# Fitting an antibody to a Sinorhizobium helix-turn-helix protein

An isoleucine sits near the end of a helix in this helix-turn-helix domain-containing protein from Sinorhizobium, a greasy side chain with arginines, a glutamate and a short loop for neighbours. An antibody Fv is modelled against this site.

The target sequence: MRRSQADKDVDATVGTNIRRFREISGISQKKLGDAIGVTFQQVQKYESGKDRISASKLVETARALGCDLNSLFAGIEIGDVTLAFPDHSTAALKLAANFDRIASSEQRAAIVLLVAALATPKNKPQLGIGPFRHWQFRDELSRSAA

The starting antibody: VH: QVQLQESGPGLVKPSETLSLTCTVSGFDIDDVFIHWVRQAPGKGLEWLGVITDERDTYYNTPFTSRLTISVDTSKNQFSLKLSSVTAADTAVYYCARNADRNNWHWGQGTLVTVSS VL: EIVLTQSPDFQSVTPKEKVTITCRASQSVGKFLHWYQQKPDQSPKLLIKHVSELVSGIPSRFSGSGSGTDFTLTINSLEAEDAATYYCQQTFYKPPTFGQGTKLEIK

Modelled complex:
Amino acid sequence: MRRSQADKDVDATVGTNIRRFREISGISQKKLGDAIGVTFQQVQKYESGKDRISASKLVETARALGCDLNSLFAGIEIGDVTLAFPDHSTAALKLAANFDRIASSEQRAAIVLLVAALATPKNKPQLGIGPFRHWQFRDELSRSAA
Amino acid sequence: QVQLQESGPGLVKPSETLSLTCTVSGFDIDDVFIHWVRQAPGKGLEWLGVITDERDTYYNTPFTSRLTISVDTSKNQFSLKLSSVTAADTAVYYCARNADRNNWHWGQGTLVTVSS
Amino acid sequence: EIVLTQSPDFQSVTPKEKVTITCRASQSVGKFLHWYQQKPDQSPKLLIKHVSELVSGIPSRFSGSGSGTDFTLTINSLEAEDAATYYCQQTFYKPPTFGQGTKLEIK
């Protein structure tokens, strides 16, 4: 069976995430290709979504880039869930797991209010490079200057 | 011996174009990302833009209309041009190489003063 | 733009004591948070990358911790040569941004 449009969309999103984390890490396409045993032209095809990347090559890519494998799937929807970059400490994960075991809804609500009162307010993300907007190929890119 | 050396005019008049070069050696110019960062006297660090291995450029939003980053591979030089400068553009300008996984190597910086 | 807020802005510290500098991001930057030292008339010098990875050649008295939005640089036994301004940097979002700086002086 040929690639469906949905498959192509997933492959393009994965490719965009590979490029994002490669650029964050400052790694050239040639250096990534060398690290995962492919040519830089093959890296270009992965990043554009023109070729599928195998699961094993995707793992090698995550290792070479120093990112979590889940980061390479960011922005992909599975049911009602959009995958996101991991950003919580071990302590925060333990707190979340224990929170669900609190039987009293009044106690859960009190803890939410306490944590909110102790937390520092957050600023909005900047337009054009918020979480996952980079895979939309946005912003100040001026390729013609290259 | 990785080297980055910024050079530029030192003094630029208001409304003119600031032009800087970053001369590099000790690495493959095609395999690196070059960032430009500035620091106004007594102030913090402000990122200006980057040119990638693919020669894509990304600019900080306040500068998108005034800033151009380019490369001349035959001269091992990266260039920065900032048009329509004012006194607010007075700063030390750095180029920096992102060689591997956010390990940035910085040039020594060059002071540019915008004054009549 | 991601705002990084450092605390304190300034600290005067006795040699050999422990120094703690905090950096808080306006939203999560994952592990893409780095620490720099800058002395007068010098370029920034990378100390720690990715929260806790000590850069080669940096003394082991420097360490980093944190995740997500809250990060800490620790100097366990301050030396006279550590008098400098310290910046945090995030590279997760464009533009990369820096904290406002923390100036350390020796008493």

Every structure and outcome here is computed, and nothing has been measured. Residues are numbered sequentially along each chain, not by an antibody scheme. Each trial builds on the best design so far and is compared with it.

1. What does light-chain G30S + F32Y do? The modelled interaction gets stronger, and both replacements are kept. Y32 lies against target F21 and I24 as the phenylalanine did, while S30 newly grazes target D87. The pose shifts: heavy-chain N98 gains a hydrogen bond to the target's I24 backbone, and heavy-chain D100 loses its salt bridge with target K31. Neither replacement can be credited alone.

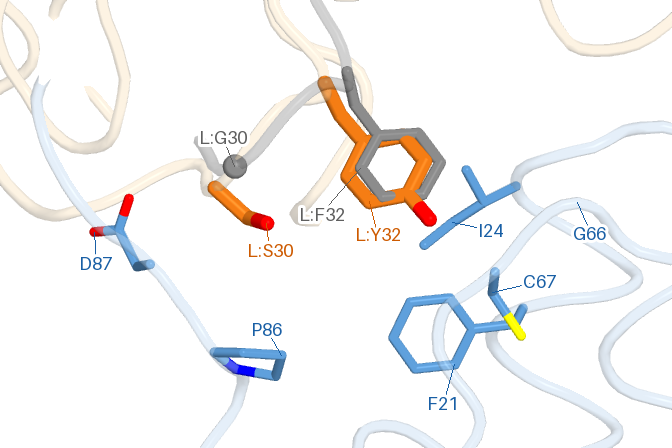
Light-chain G30S + F32Y near target F21, I24 and D87, with old side chains gray, new ones orange and target residues blue. In every panel, a dashed line is a polar contact in that particular model; a bond that most other predictions lack is treated as absent in the text.

2. How does heavy-chain N102W fare? It scores below the best design so far. The asparagine only brushes target I24 and S25, whereas tryptophan rests against I24. However, the antibody moves and heavy-chain N98 loses its hydrogen bond, suggesting that the bulk is hard to accommodate.

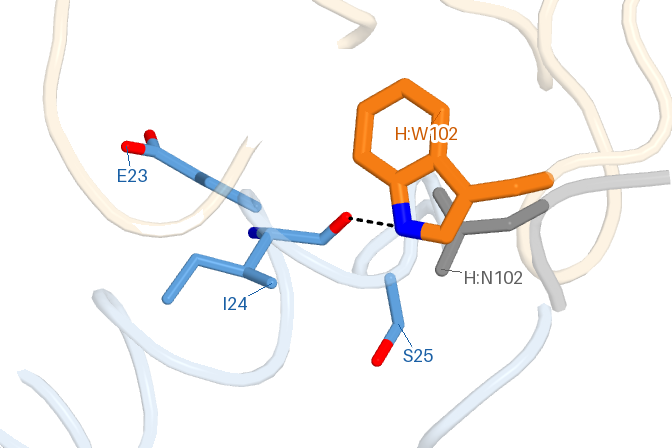
Heavy-chain N102W beside target E23, I24 and S25.

3. What about heavy-chain Y58D + light-chain S28F? This is expected to be a weaker binder. Y58's hydrogen bonds to target R19 and E23 vanish with the shorter aspartate. F28 trades serine's hydrogen bond to target D87 for packing against P86 and D87. The pose also shifts, and either polar loss could matter.

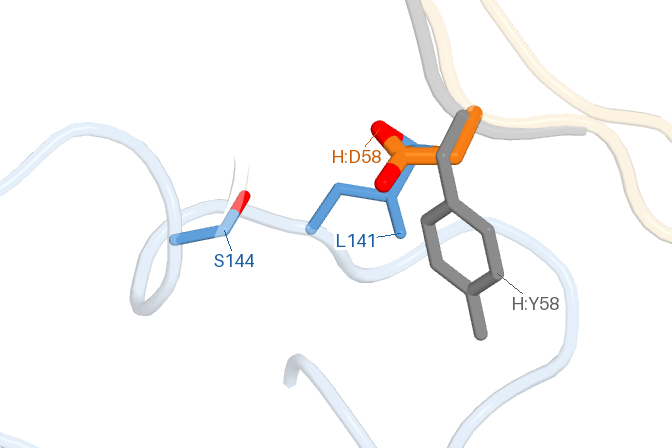
Heavy-chain Y58D with target L141 and S144, the old binder overlaid on the new pose.

4. Does light-chain T91S + Y93Q change the prediction? It scores about level and is not kept. Both threonine and serine merely skim target I24. Glutamine loosens the contact that tyrosine made with target R20, perhaps offset by a new hydrogen bond from heavy-chain N102 to the target's I24 backbone.

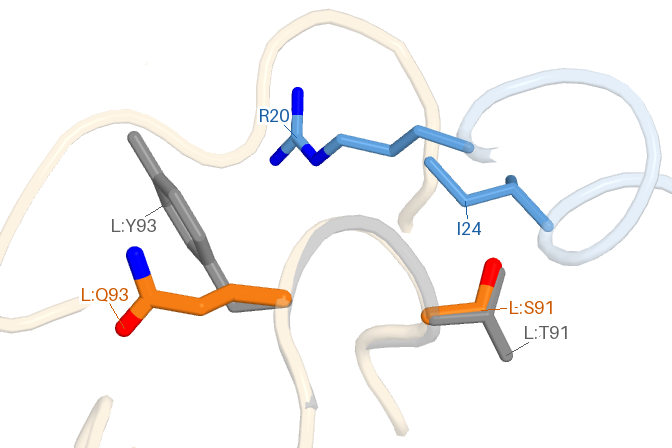
Light-chain T91S + Y93Q with target R20 and I24, the old binder overlaid on the new pose.

5. What follows from heavy-chain D53Y + light-chain Y32T? The modelled interaction gets much weaker, with no reliable placement of the antibody. D53 had a salt bridge to target R22 and a hydrogen bond to the Q29 backbone, while Y32 covered target F21 and I24. Losing the charge, the ring or both could be responsible.

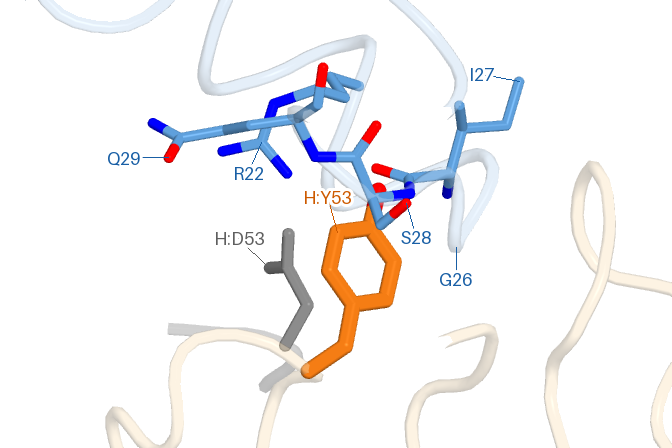
Heavy-chain D53Y near target R22, S28 and Q29, the variant overlaid on the earlier pose.

6. How does heavy-chain F33D compare? It scores far below the best design so far, and its pose is uncertain. The phenylalanine lay across target E23 and G26. Aspartate removes that broad surface and would put a negative charge near E23, probably a poor match in both respects.

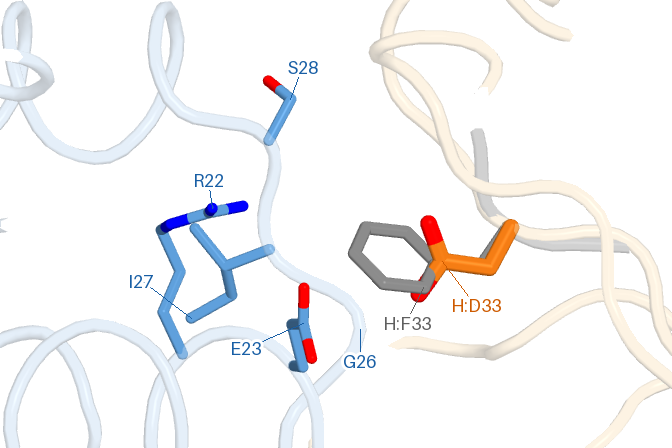
Heavy-chain F33D near target E23 and G26, the variant overlaid on the earlier pose.

7. And heavy-chain F33A + light-chain S30T? A much weaker binder is expected, and the complex cannot be modelled with confidence. Alanine has little surface to replace the ring against target E23 and G26. That seems the likelier cause, since S30 only grazed target D87, but the effects are not separated.

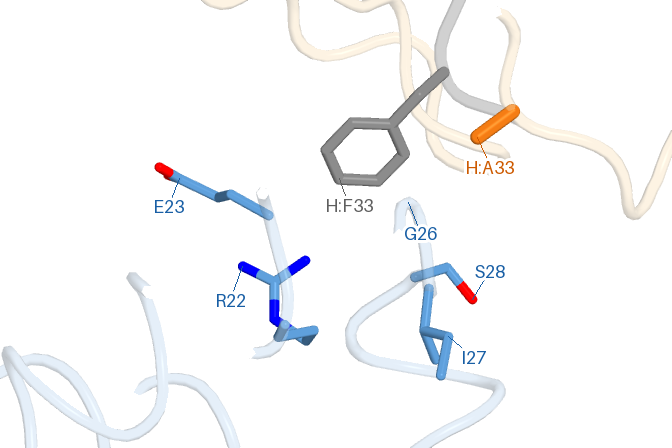
Heavy-chain F33A beside target R22, E23 and G26.

8. Where does heavy-chain Y58D + R101S land? It scores below the best design so far. The hydrogen bonds from Y58 to target R19 and E23 disappear again. R101 lightly reaches target S25, I27 and R63 through G66, while the short serine makes only a backbone-to-backbone hydrogen bond with S25. Heavy-chain N98 also loses its hydrogen bond.

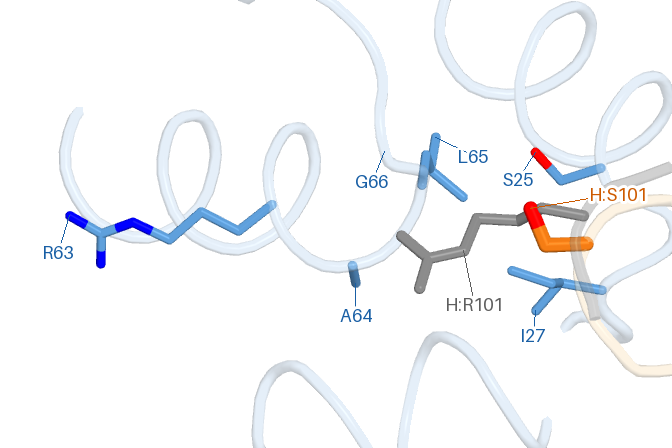
Heavy-chain R101S with target S25, I27 and R63 through G66.

9. What happens with heavy-chain F33L + R101S? The modelled interaction gets much weaker. Leucine still meets target E23 and G26, and S101 again bonds to the target's S25 backbone, so the contacts do not explain the size of the drop. Branched leucine may fit less well than a flat ring.

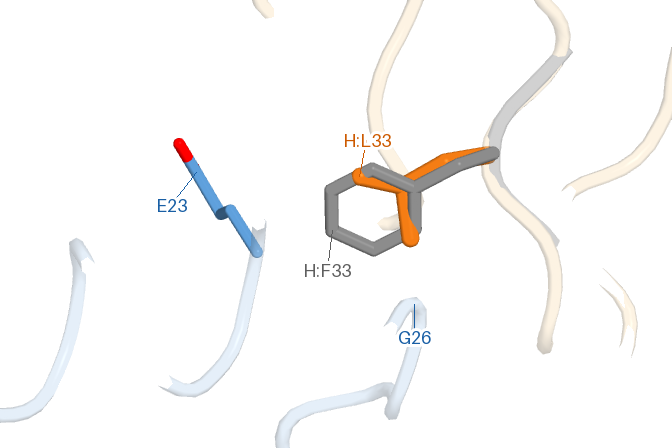
Heavy-chain F33L with target E23 and G26, the old binder overlaid on the new pose.

10. What comes of heavy-chain N98W + light-chain K31L? This is expected to be a far weaker binder. Each replacement removes a hydrogen bond to the target's backbone, N98's at I24 and K31's at G66. Tryptophan only skims target I24 through G26, and leucine, with no polar side-chain group, finds no lasting contact.

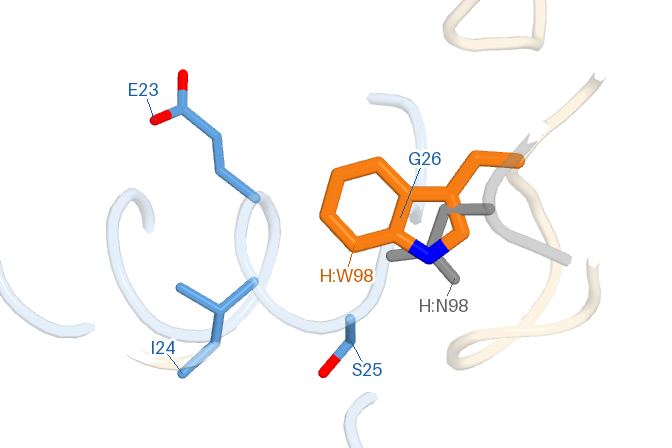
Heavy-chain N98W beside target E23, I24, S25 and G26.

11. How does heavy-chain N98T do? The modelled interaction gets weaker. Threonine, perhaps too short, loses the bond to the target's I24 backbone and only brushes G26. The shifted pose adds contacts at target I27 and S28, but breaks the salt bridges from heavy-chain E54 to target R22 and heavy-chain D56 to target R19.

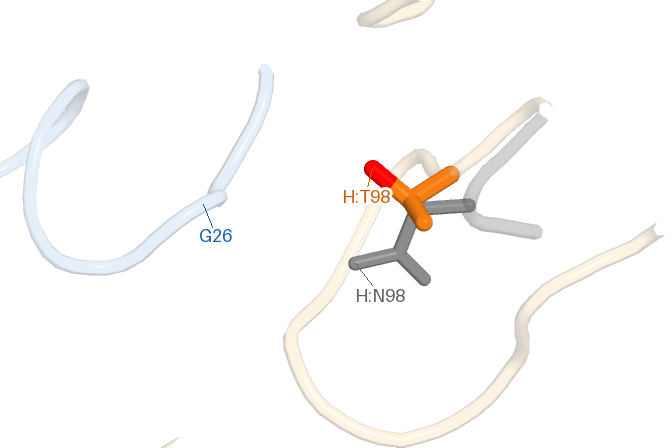
Heavy-chain N98T with target G26, the old binder overlaid on the new pose.

12. What does heavy-chain Y58D + N98L bring? It scores far below the best design so far, with no trustworthy pose. Aspartate lacks tyrosine's reach toward target R19 and E23, and leucine's side chain cannot hydrogen-bond to the target's I24 backbone as asparagine's does. The losses may compound.

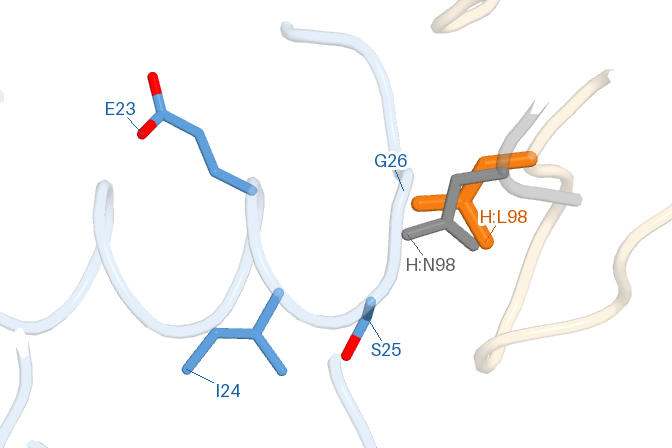
Heavy-chain N98L beside target E23, I24, S25 and G26.

13. What is the effect of heavy-chain N102D? A much weaker binder is expected. Aspartate turns a glancing contact with target S25 into a backbone hydrogen bond, but the pose moves, heavy-chain N98 loses its bond, and light-chain F92 stops packing against target R20. A negative charge may sit badly near the backbone carbonyls at this helix end.

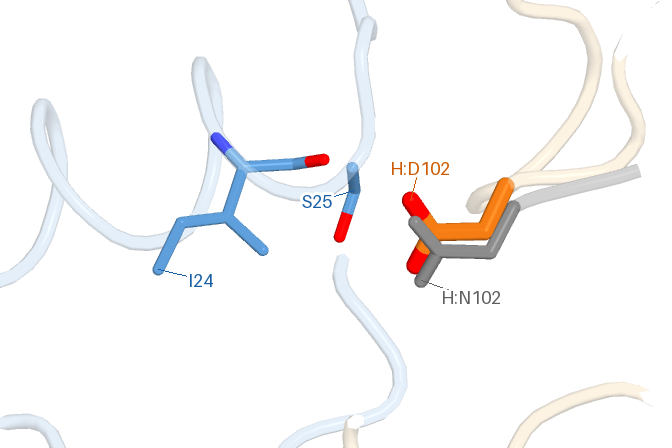
Heavy-chain N102D beside target I24 and S25.

14. How about heavy-chain F33M + light-chain T91I? The pair scores above the best design so far and is carried forward. Flexible methionine keeps the contacts with target E23 and G26, while isoleucine settles against target I24, which threonine hardly reached. Heavy-chain N102 also gains hydrogen bonds to the target's I24 and S25 backbone. Fuller hydrophobic cover of I24 is a plausible reason, though neither replacement is tested alone.

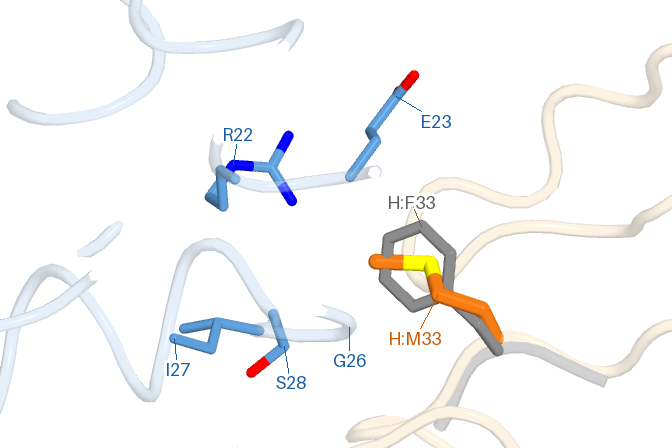
Heavy-chain F33M beside target R22, E23 and G26.

15. What does heavy-chain D30T + D31H do? The modelled interaction gets much weaker, and no dependable pose emerges. D30 only grazed target S28, but D31 hydrogen-bonded to it and leaned on target K31. Acidic side chains may suit the surroundings of that lysine.

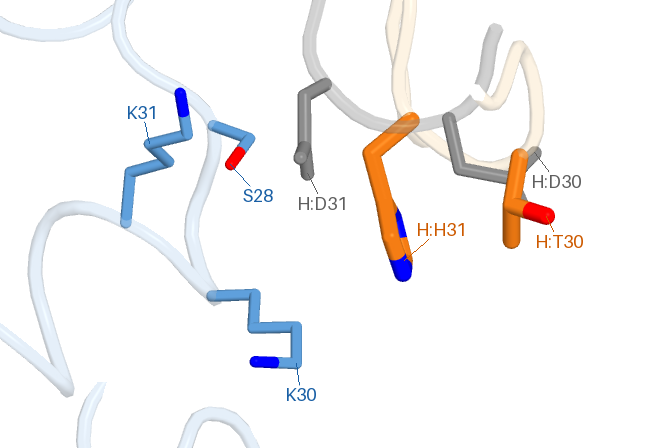
Heavy-chain D30T + D31H near target S28, K30 and K31, the variant overlaid on the earlier pose.

16. How does heavy-chain E54L fare? It is expected to be a stronger binder and is kept. Glutamate formed salt bridges with target R19 and R22 and a hydrogen bond with Q29, but also sat near the target's acidic E23 and E47. Leucine retains only the packing against Q29. Relief from repulsion may outweigh the lost bonds, even though heavy-chain D53 now lies near target E23 and light-chain K94 loses its salt bridge there.

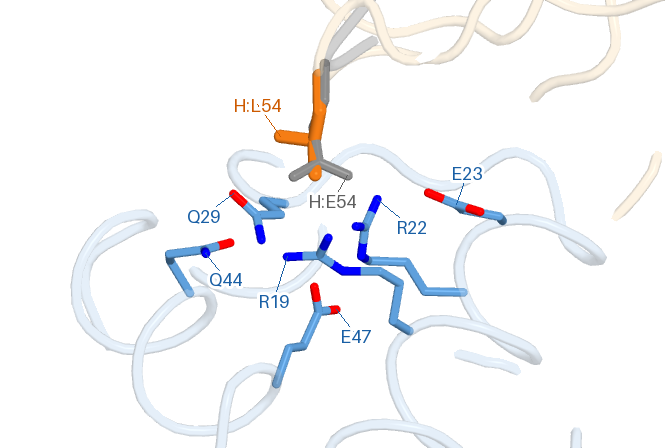
Heavy-chain E54L among target R19, R22, E23, Q29 and E47.

17. What happens with light-chain F92Y? The modelled interaction stays about the same, and phenylalanine is retained. Tyrosine still rests on target F21, but loses the contact with F85 and the backbone hydrogen bond to R20. The contacts do not explain why this costs so little.

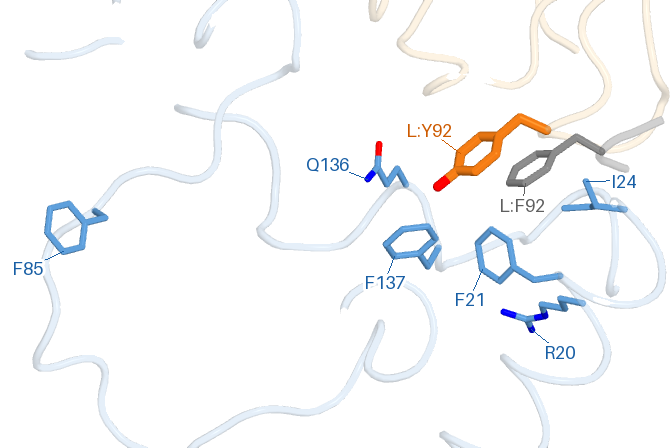
Light-chain F92Y near target R20, F21, I24 and F85.

The best design overall comes from trial 16 and scores far above the start, with a confidently predicted interface. It carries heavy-chain F33M + E54L and light-chain G30S + F32Y + T91I.

Its sequence: VH: QVQLQESGPGLVKPSETLSLTCTVSGFDIDDVMIHWVRQAPGKGLEWLGVITDLRDTYYNTPFTSRLTISVDTSKNQFSLKLSSVTAADTAVYYCARNADRNNWHWGQGTLVTVSS VL: EIVLTQSPDFQSVTPKEKVTITCRASQSVSKYLHWYQQKPDQSPKLLIKHVSELVSGIPSRFSGSGSGTDFTLTINSLEAEDAATYYCQQIFYKPPTFGQGTKLEIK

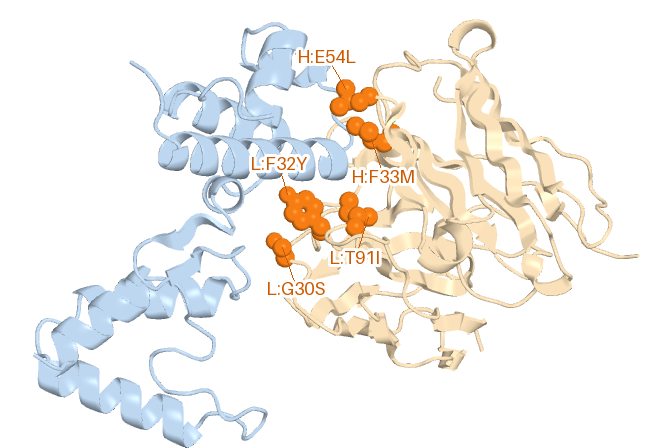
The whole final complex, with the target pale blue, the binder pale orange and side chains that differ from the start as orange spheres.

What does this target want from a binder? The predictions favor hydrophobic cover over target F21 and I24, supplied by aromatic rings at light-chain positions 32 and 92 and isoleucine at 91. Against target E23 and G26, they favor methionine or phenylalanine at heavy-chain 33. The target's backbone at I24 and S25 suits small, neutral amides at heavy-chain 98 and 102.

Charge appears to need careful placement. The best model pairs heavy-chain D53 with target R22, heavy-chain D31 and D100 with target K31, and light-chain K31 with the target's G66 backbone. At heavy-chain 54, where target acids and bases crowd together, leucine is preferred to glutamate.

The predictions argue against aspartate at heavy-chain 33 or 102, tryptophan at 102 and threonine at 98. With less certainty, because these appear only in paired replacements, they also disfavor alanine or leucine at heavy-chain 33, tryptophan or leucine at 98, aspartate at 58 and serine at 101.